The target is a Mop domain-containing protein: MRLSTRNRLPGTITEVEKGDVTAKVTLQVGDNHIVALITRESAEELGLEAGQRATALVKATDVMILTDEGAG

The starting binder is a nanobody, numbered sequentially along its chain: QVQLQESGGGSVQAGGSLKLSCAASGRTFNIGLIGWFRQAPGQDREFVATIIWDGDTDYADSVKGRFTISRDNAKNTGYLQMNSLKPEDTAVYYCAAQHRIPDTGILVGEYWGQGTQVTVSS

Predicted structure:
Amino acid sequence: MRLSTRNRLPGTITEVEKGDVTAKVTLQVGDNHIVALITRESAEELGLEAGQRATALVKATDVMILTDEGAG
Amino acid sequence: QVQLQESGGGSVQAGGSLKLSCAASGRTFNIGLIGWFRQAPGQDREFVATIIWDGDTDYADSVKGRFTISRDNAKNTGYLQMNSLKPEDTAVYYCAAQHRIPDTGILVGEYWGQGTQVTVSS
Repeated sequence: MRLSTRNRLPGTITEVEKGDVTAKVTLQVGDNHIVALITRESAEELGLEAGQRATALVKATDVMILTDEGAG
Repeated sequence: QVQLQESGGGSVQAGGSLKLSCAASGRTFNIGLIGWFRQAPGQDREFVATIIWDGDTDYADSVKGRFTISRDNAKNTGYLQMNSLKPEDTAVYYCAAQHRIPDTGILVGEYWGQGTQVTVSS
């Protein structure tokens, strides 16, 4: 059995906040969100805007897992 | 913004080989994912293979070991080498692509080719 080396997180862009040199892109994935900081130029080149479908790919080796220590 | 053109389809006997090509034109900067999908008559379109910007690949179980996806970034072209073809591989094969937001793992856009027919006779 071959383990996948990537995770696919399909979602919707909910915010593109453009500053002078950077842009903050928020991607809603189910009940969670992912934030990316990119260049303003990249956001403009790709025409990023709220409402667009996007998918985050995360390599399995890049995932950090935090467990709950102790019962609440 | 991106146009995709498949080629290389045709008819072949079972056990034979074909190589499909997917040429991208238009806004081809930062094509982060190239994929192949197929649709047989009366069935839903199904995933076949993908390749992303760093060369990592993924395959449907039904084609593992027989099909190989590759890409040539200088030519903005993806390829699907199909070996040991079976009659059940008969379908229209579609190329797909998505842009990558630079320096992230985020894919945006969805572009499809017109499809190329692959027919495998027993």

Every structure and binding effect described here is inferred by computation, and none has been measured.

What does p.Ile101Pro do to the starting binder? Computed binding goes down. Ile101, in CDR3, lies against the target's hydrophobic Ile38, Leu46 and Leu48. Proline reaches less far and constrains the backbone, which may explain why the mutant has no reliable placement. The starting binder remains the best design so far.

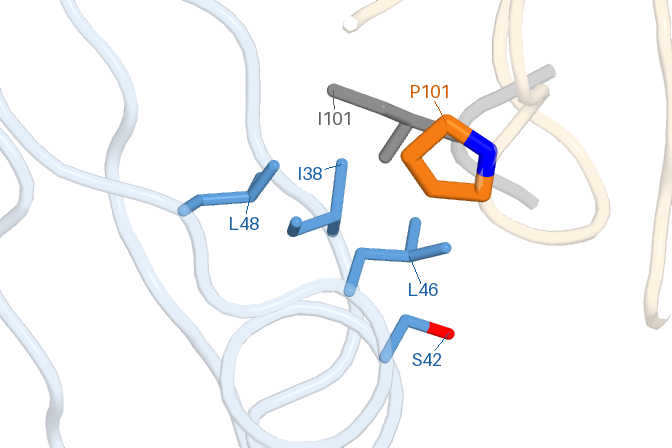
p.Ile101Pro beside the target's Ile38, Leu46 and Leu48, with the old side chain gray, the new one orange and target residues blue. Each close-up shows one of several predicted models, with close polar atoms joined by dashes; a bond that most other predictions lack is treated as absent in the text.

How does p.Phe29Lys/p.Gly105Asp compare? Computed binding goes up, and both mutations are kept. In CDR1, Phe29 has no consistent contact, whereas Lys29 forms a salt bridge with the target's Glu45. In CDR3, Asp105 retains glycine's backbone hydrogen bond to the target's Leu57 and adds a salt bridge to its Arg6. The binder's Asp54 also switches from the target's Lys59 to Arg6. Either new charge could be responsible.

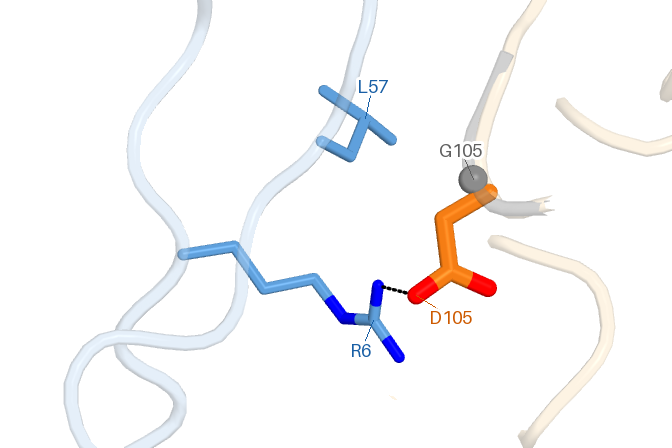
p.Gly105Asp with the target's Arg6 and Leu57.

What happens with p.Arg27Tyr/p.Arg100Ser? Computed binding falls sharply against the best design so far, so both are dropped. Arg27, in CDR1, rests on the target's Glu45 and hydrogen-bonds to its backbone, while Arg100, in CDR3, only grazes the target's Leu46. The mutant's position is uncertain, and neither mutation can be singled out.

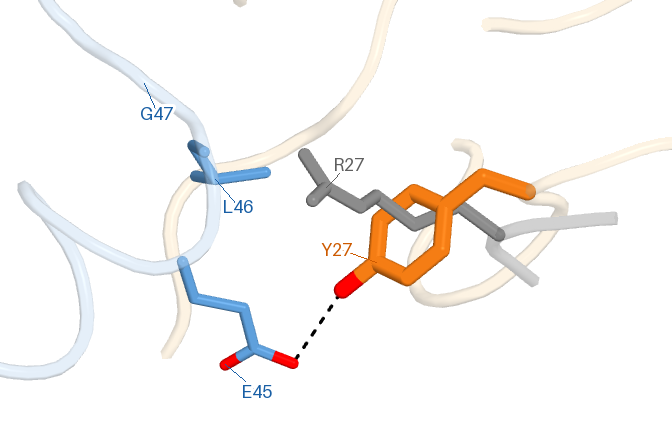
p.Arg27Tyr near the target's Glu45, Leu46 and Gly47.

What is the effect of p.Asp54Glu, in CDR2? Computed binding stays about level, and the mutation is not adopted here. Both acids form a salt bridge with the target's Arg6, so the extra methylene seems to matter little.

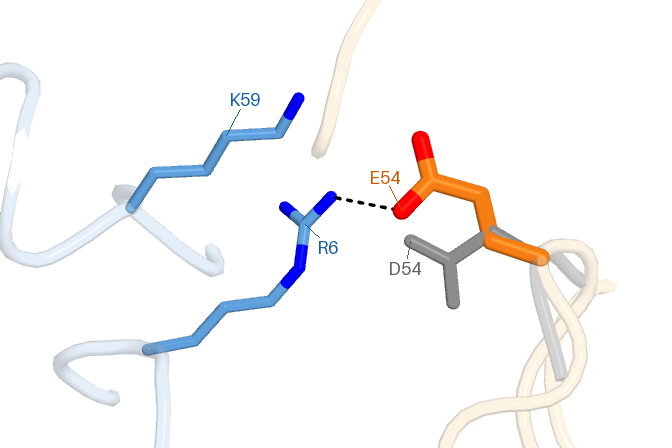
p.Asp54Glu with the target's Arg6 and Lys59.

How does p.Leu107Phe fare? Computed binding goes far down, and leucine stays. This CDR3 residue makes a backbone hydrogen bond to the target's Thr55 and leans on its Leu57, both in a strand. The mutant has no dependable pose, perhaps because a rigid ring fits poorly where the two backbones meet.

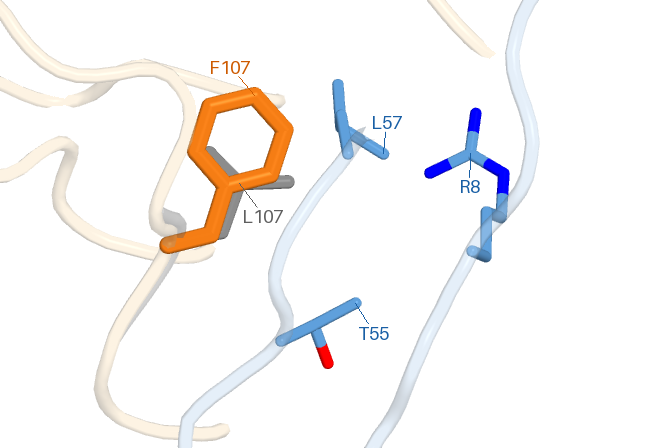
p.Leu107Phe beside the target's Arg8, Thr55 and Leu57.

And p.Asp56Glu/p.Ile101Lys? Computed binding drops steeply, and the pair is discarded. Asp56, in CDR2, only brushes the target's Ser4 and Arg6, while Ile101 covers its Ile38, Leu46 and Leu48. No clear complex emerges. A charge on that hydrophobic patch is a plausible cause, though lysine is not tested alone.

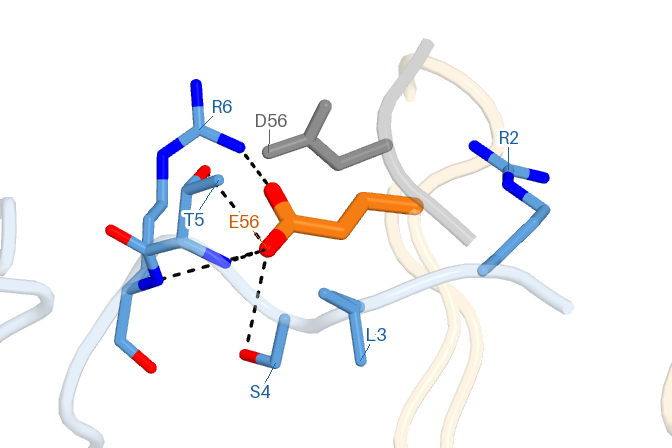
p.Asp56Glu near the target's stretch from Arg2 to Arg6.

What comes of p.Leu107Ile? Computed binding goes up, making this mutant the best design so far. Isoleucine preserves the backbone bond to the target's Thr55 and the contact with its Leu57, and now also packs against Thr55. Side chains that branch next to the backbone favor extended conformations, which probably suits pairing with a strand.

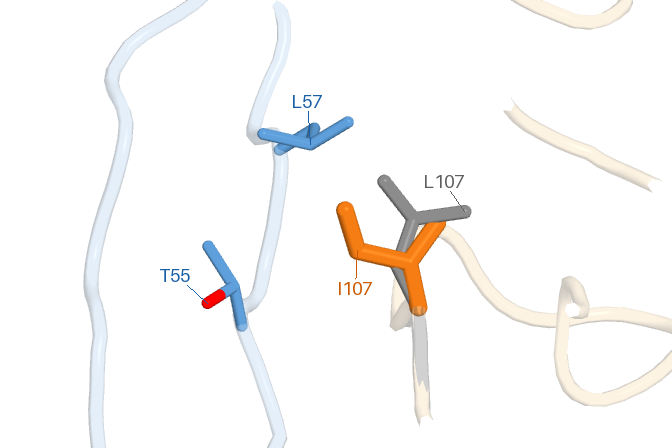
p.Leu107Ile with the target's Thr55 and Leu57.

Where does p.Lys29Ser/p.His99Leu/p.Asp105Gly/p.Ile107Phe lead? To a large fall in computed binding, so all four are set aside. The mutant cannot be placed with confidence. It removes the charges that pair with the target's Glu45 and Arg6, replaces the CDR3 histidine lying on its Leu46, and puts phenylalanine by its Thr55 and Leu57. That ring is already costly alone, so the other mutations are hard to judge.

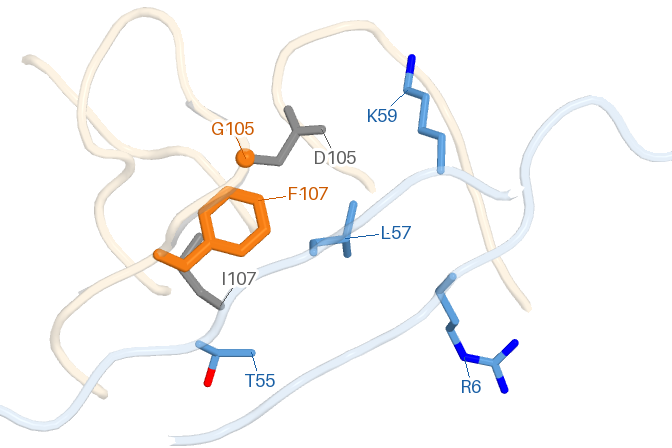
p.Asp105Gly/p.Ile107Phe with the target's Arg6, Thr55, Leu57 and Lys59.

What about p.Ile107Asn? Computed binding goes down heavily, and isoleucine is retained. Asparagine is close in size but polar, and the mutant finds no settled pose. The binder appears to need a nonpolar side chain against the target's Thr55 and Leu57, beyond the backbone bond.

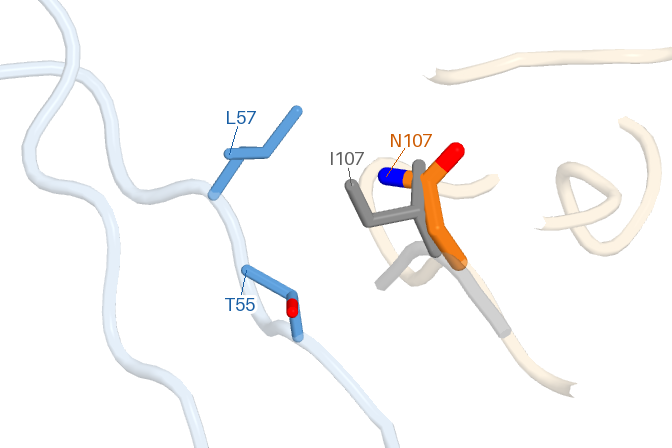
p.Ile107Asn with the target's Thr55 and Leu57.

How does the binder respond to p.Ile106Tyr? Computed binding plunges, so the mutation is dropped. Ile106 sits on the target's Ala56, between two CDR3 residues that hydrogen-bond to the target's backbone. Tyrosine may be too bulky there, although the mutant's pose is too uncertain to show a clash.

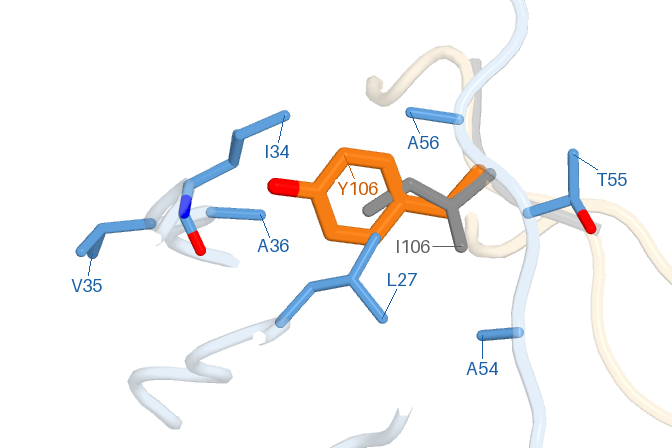
p.Ile106Tyr near the target's Leu27, Ile34, Ala36 and Ala56.

What follows from p.Arg27Leu/p.Thr50Ala/p.Ile52Asp/p.Asp54Glu? Computed binding rises, and all four are carried forward. Leu27 gives up arginine's hydrogen bond and only skims the target's Glu45 and Leu46. In CDR2, Ala50 meets the target's Met1, where threonine had no regular partner. Ile52 merely rested on the target's Arg6, but Asp52 forms a salt bridge with it and touches Leu3. Glu54 pairs with the target's Lys59 as well as Arg6.

The binder's Leu33 and Phe37 also gain the target's Met1, and Leu33 reaches its Leu57. Better charge matching and wider packing may both contribute, but no single mutation can be credited.

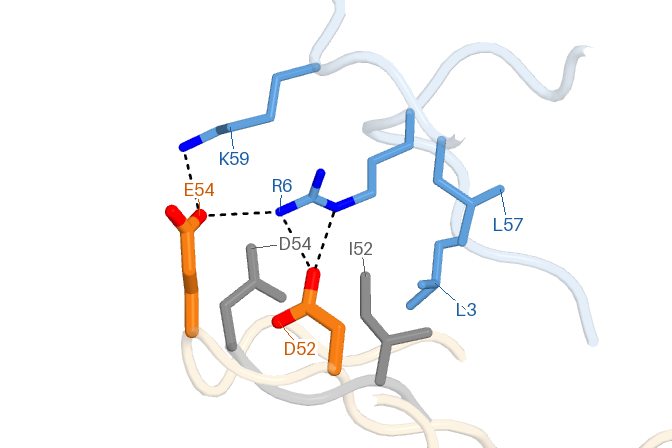
p.Ile52Asp/p.Asp54Glu with the target's Leu3, Arg6, Leu57 and Lys59.

What does p.Trp53Ile change? It sends computed binding far down, and tryptophan stays. This CDR2 ring spans the target's Arg6 and Leu57, offering a broad face that suits both arginine and leucine. The smaller isoleucine probably cannot cover both, and the mutant lacks a trustworthy pose.

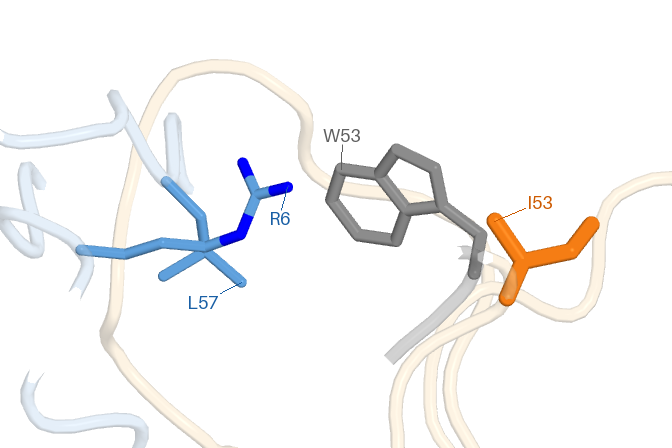
p.Trp53Ile, overlaid on the earlier design's pose, with the target's Arg6 and Leu57.

How does p.Asp56Thr/p.Pro102Thr turn out? Computed binding is much lower, and neither mutation is kept. Asp56 is by now in slight contact with the target's Leu3, Thr5 and Lys59, while Pro102, in CDR3, rests on its helical Ser42. The mutant's placement is unresolved. Losing proline could loosen the loop, but the lost charge may matter too.

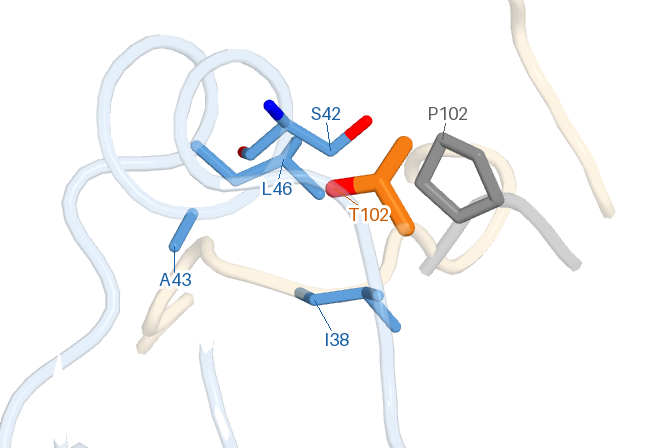
p.Pro102Thr, overlaid on the earlier design's pose, near the target's Ile38, Ser42 and Leu46.

What is the result of p.Asp52Gln/p.Ile107Met? Computed binding goes down markedly, so both are discarded. Gln52 still touches the target's Leu3, but a hydrogen bond and packing replace the salt bridge to its Arg6. Met107 keeps the backbone bond and the contact with the target's Leu57, yet no longer packs against its Thr55. Elsewhere, the binder's Trp53 leaves that Leu57, and its Asp58 gains a hydrogen bond to the target's Ser4. The losses apparently outweigh the gains, with each mutation's share unknown.

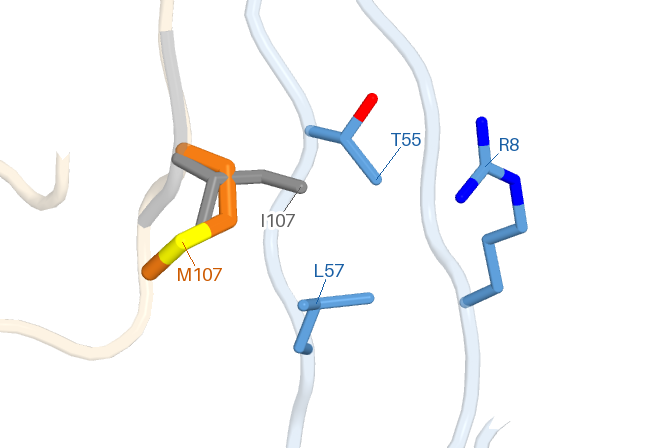
p.Ile107Met beside the target's Arg8, Thr55 and Leu57.

How does p.Ile101Val/p.Thr104Lys behave? Computed binding falls a long way, and the pair is dropped. Valine offers one carbon fewer to the target's Ile38, Leu46 and Leu48. Lysine brings length and charge to a CDR3 position where threonine just grazes the target's Ala36 and Ile38. Without a credible pose, either could be the cause.

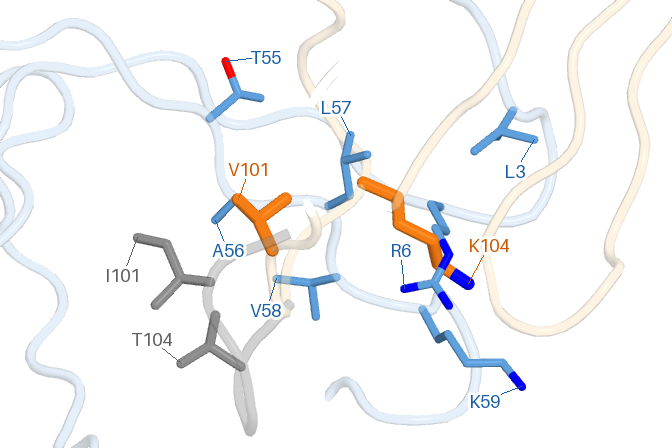
p.Ile101Val/p.Thr104Lys, overlaid on the earlier design's pose, with the target's Leu3, Arg6 and Thr55 to Lys59.

What happens under p.Asp105Arg? Computed binding drops sharply, and aspartate remains. Asp105 bonds to the backbone of the target's Leu57 and pairs with its Arg6, despite lying near its like-charged Asp62. Arginine might suit Asp62, but the mutant has no reliable pose. Since glycine is tolerated here, bulk or repulsion from Arg6 probably adds to the cost of the lost salt bridge.

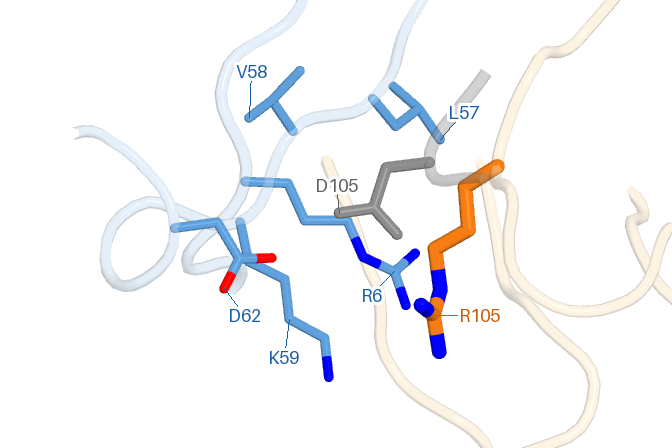
p.Asp105Arg near the target's Arg6, Leu57, Lys59 and Asp62.

And how does p.Ile34Pro/p.Ile107Phe compare? Computed binding goes down steeply, leaving the best design so far unchanged. Ile34, in CDR1, hardly meets the target's Met1, while Ile107 lies on its Thr55 and Leu57. The mutant cannot be positioned reliably. Proline might distort the binder, but phenylalanine's earlier effect could suffice as an explanation.

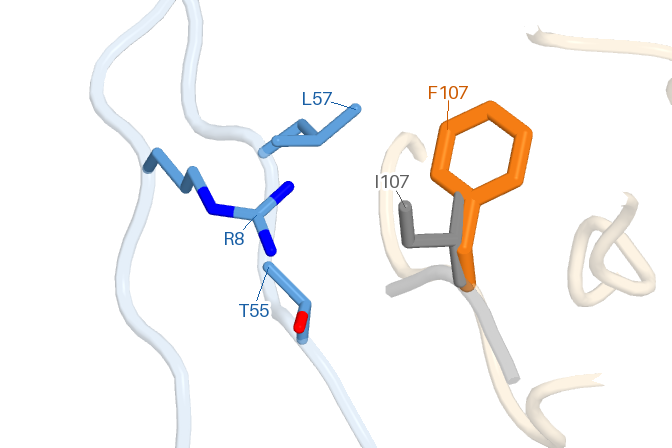
p.Ile107Phe with the target's Arg8, Thr55 and Leu57.

What does p.Asn30Tyr/p.Asp103Gly bring? Computed binding goes up, and both mutations are kept. In CDR1, Asn30 touches only the target's Leu46, whereas Tyr30 lies across its helical Ser42, Glu45 and Leu46 and hydrogen-bonds to Glu45. Position 103, in CDR3, makes no lasting contact before or after. Tyrosine is the more visible explanation, but glycine could affect the loop's shape.

The binder's Gln1 also gains a hydrogen bond to the backbone of the target's Leu46. The binder's Leu33 trades the target's Met1 and Leu57 for Ser4, its Ala50 leaves Met1, and its Phe37 gains the target's Leu3.

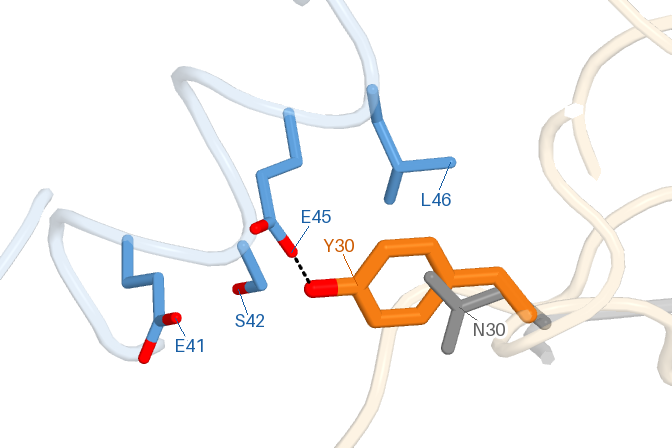
p.Asn30Tyr with the target's Glu41, Ser42, Glu45 and Leu46.

This mutant is the best design overall, with a confidently modelled interface and computed binding far above that of the start. It carries p.Arg27Leu/p.Phe29Lys/p.Asn30Tyr/p.Thr50Ala/p.Ile52Asp/p.Asp54Glu/p.Asp103Gly/p.Gly105Asp/p.Leu107Ile.

Its sequence is: QVQLQESGGGSVQAGGSLKLSCAASGLTKYIGLIGWFRQAPGQDREFVAAIDWEGDTDYADSVKGRFTISRDNAKNTGYLQMNSLKPEDTAVYYCAAQHRIPGTDIIVGEYWGQGTQVTVSS

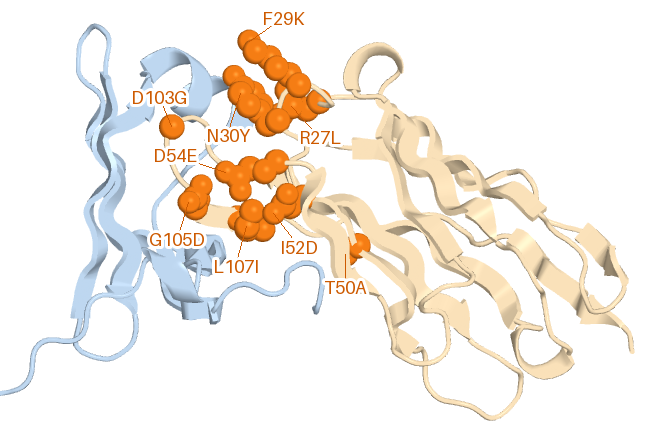
The whole final complex, with the target pale blue, the binder pale orange and side chains that differ from the start as orange spheres.

For this target, the predictions favor a CDR3 whose residues 105 and 107 pair with the backbone of the target's Leu57 and Thr55. Aliphatic side chains suit this loop: isoleucine at 106 and 107, valine at 108, and isoleucine at 101 against the target's Ile38, Leu46 and Leu48.

Around that core, they favor acids at binder positions 54 and 105 facing the target's Arg6, with Glu54 also reaching its Lys59, and tryptophan at 53 across its Arg6 and Leu57. The binder's Asp52 is retained, though its salt bridge is not evident in the final model. The binder's Lys29 and Tyr30 complement the target's helix around Glu45, while nonpolar residues such as Leu33 and Phe37 cover the target's Met1 and Leu3. Several of these choices are supported only in combination.

The predictions disfavor proline at binder position 101, isoleucine in place of Trp53, arginine at 105, tyrosine at 106, and phenylalanine or asparagine at 107.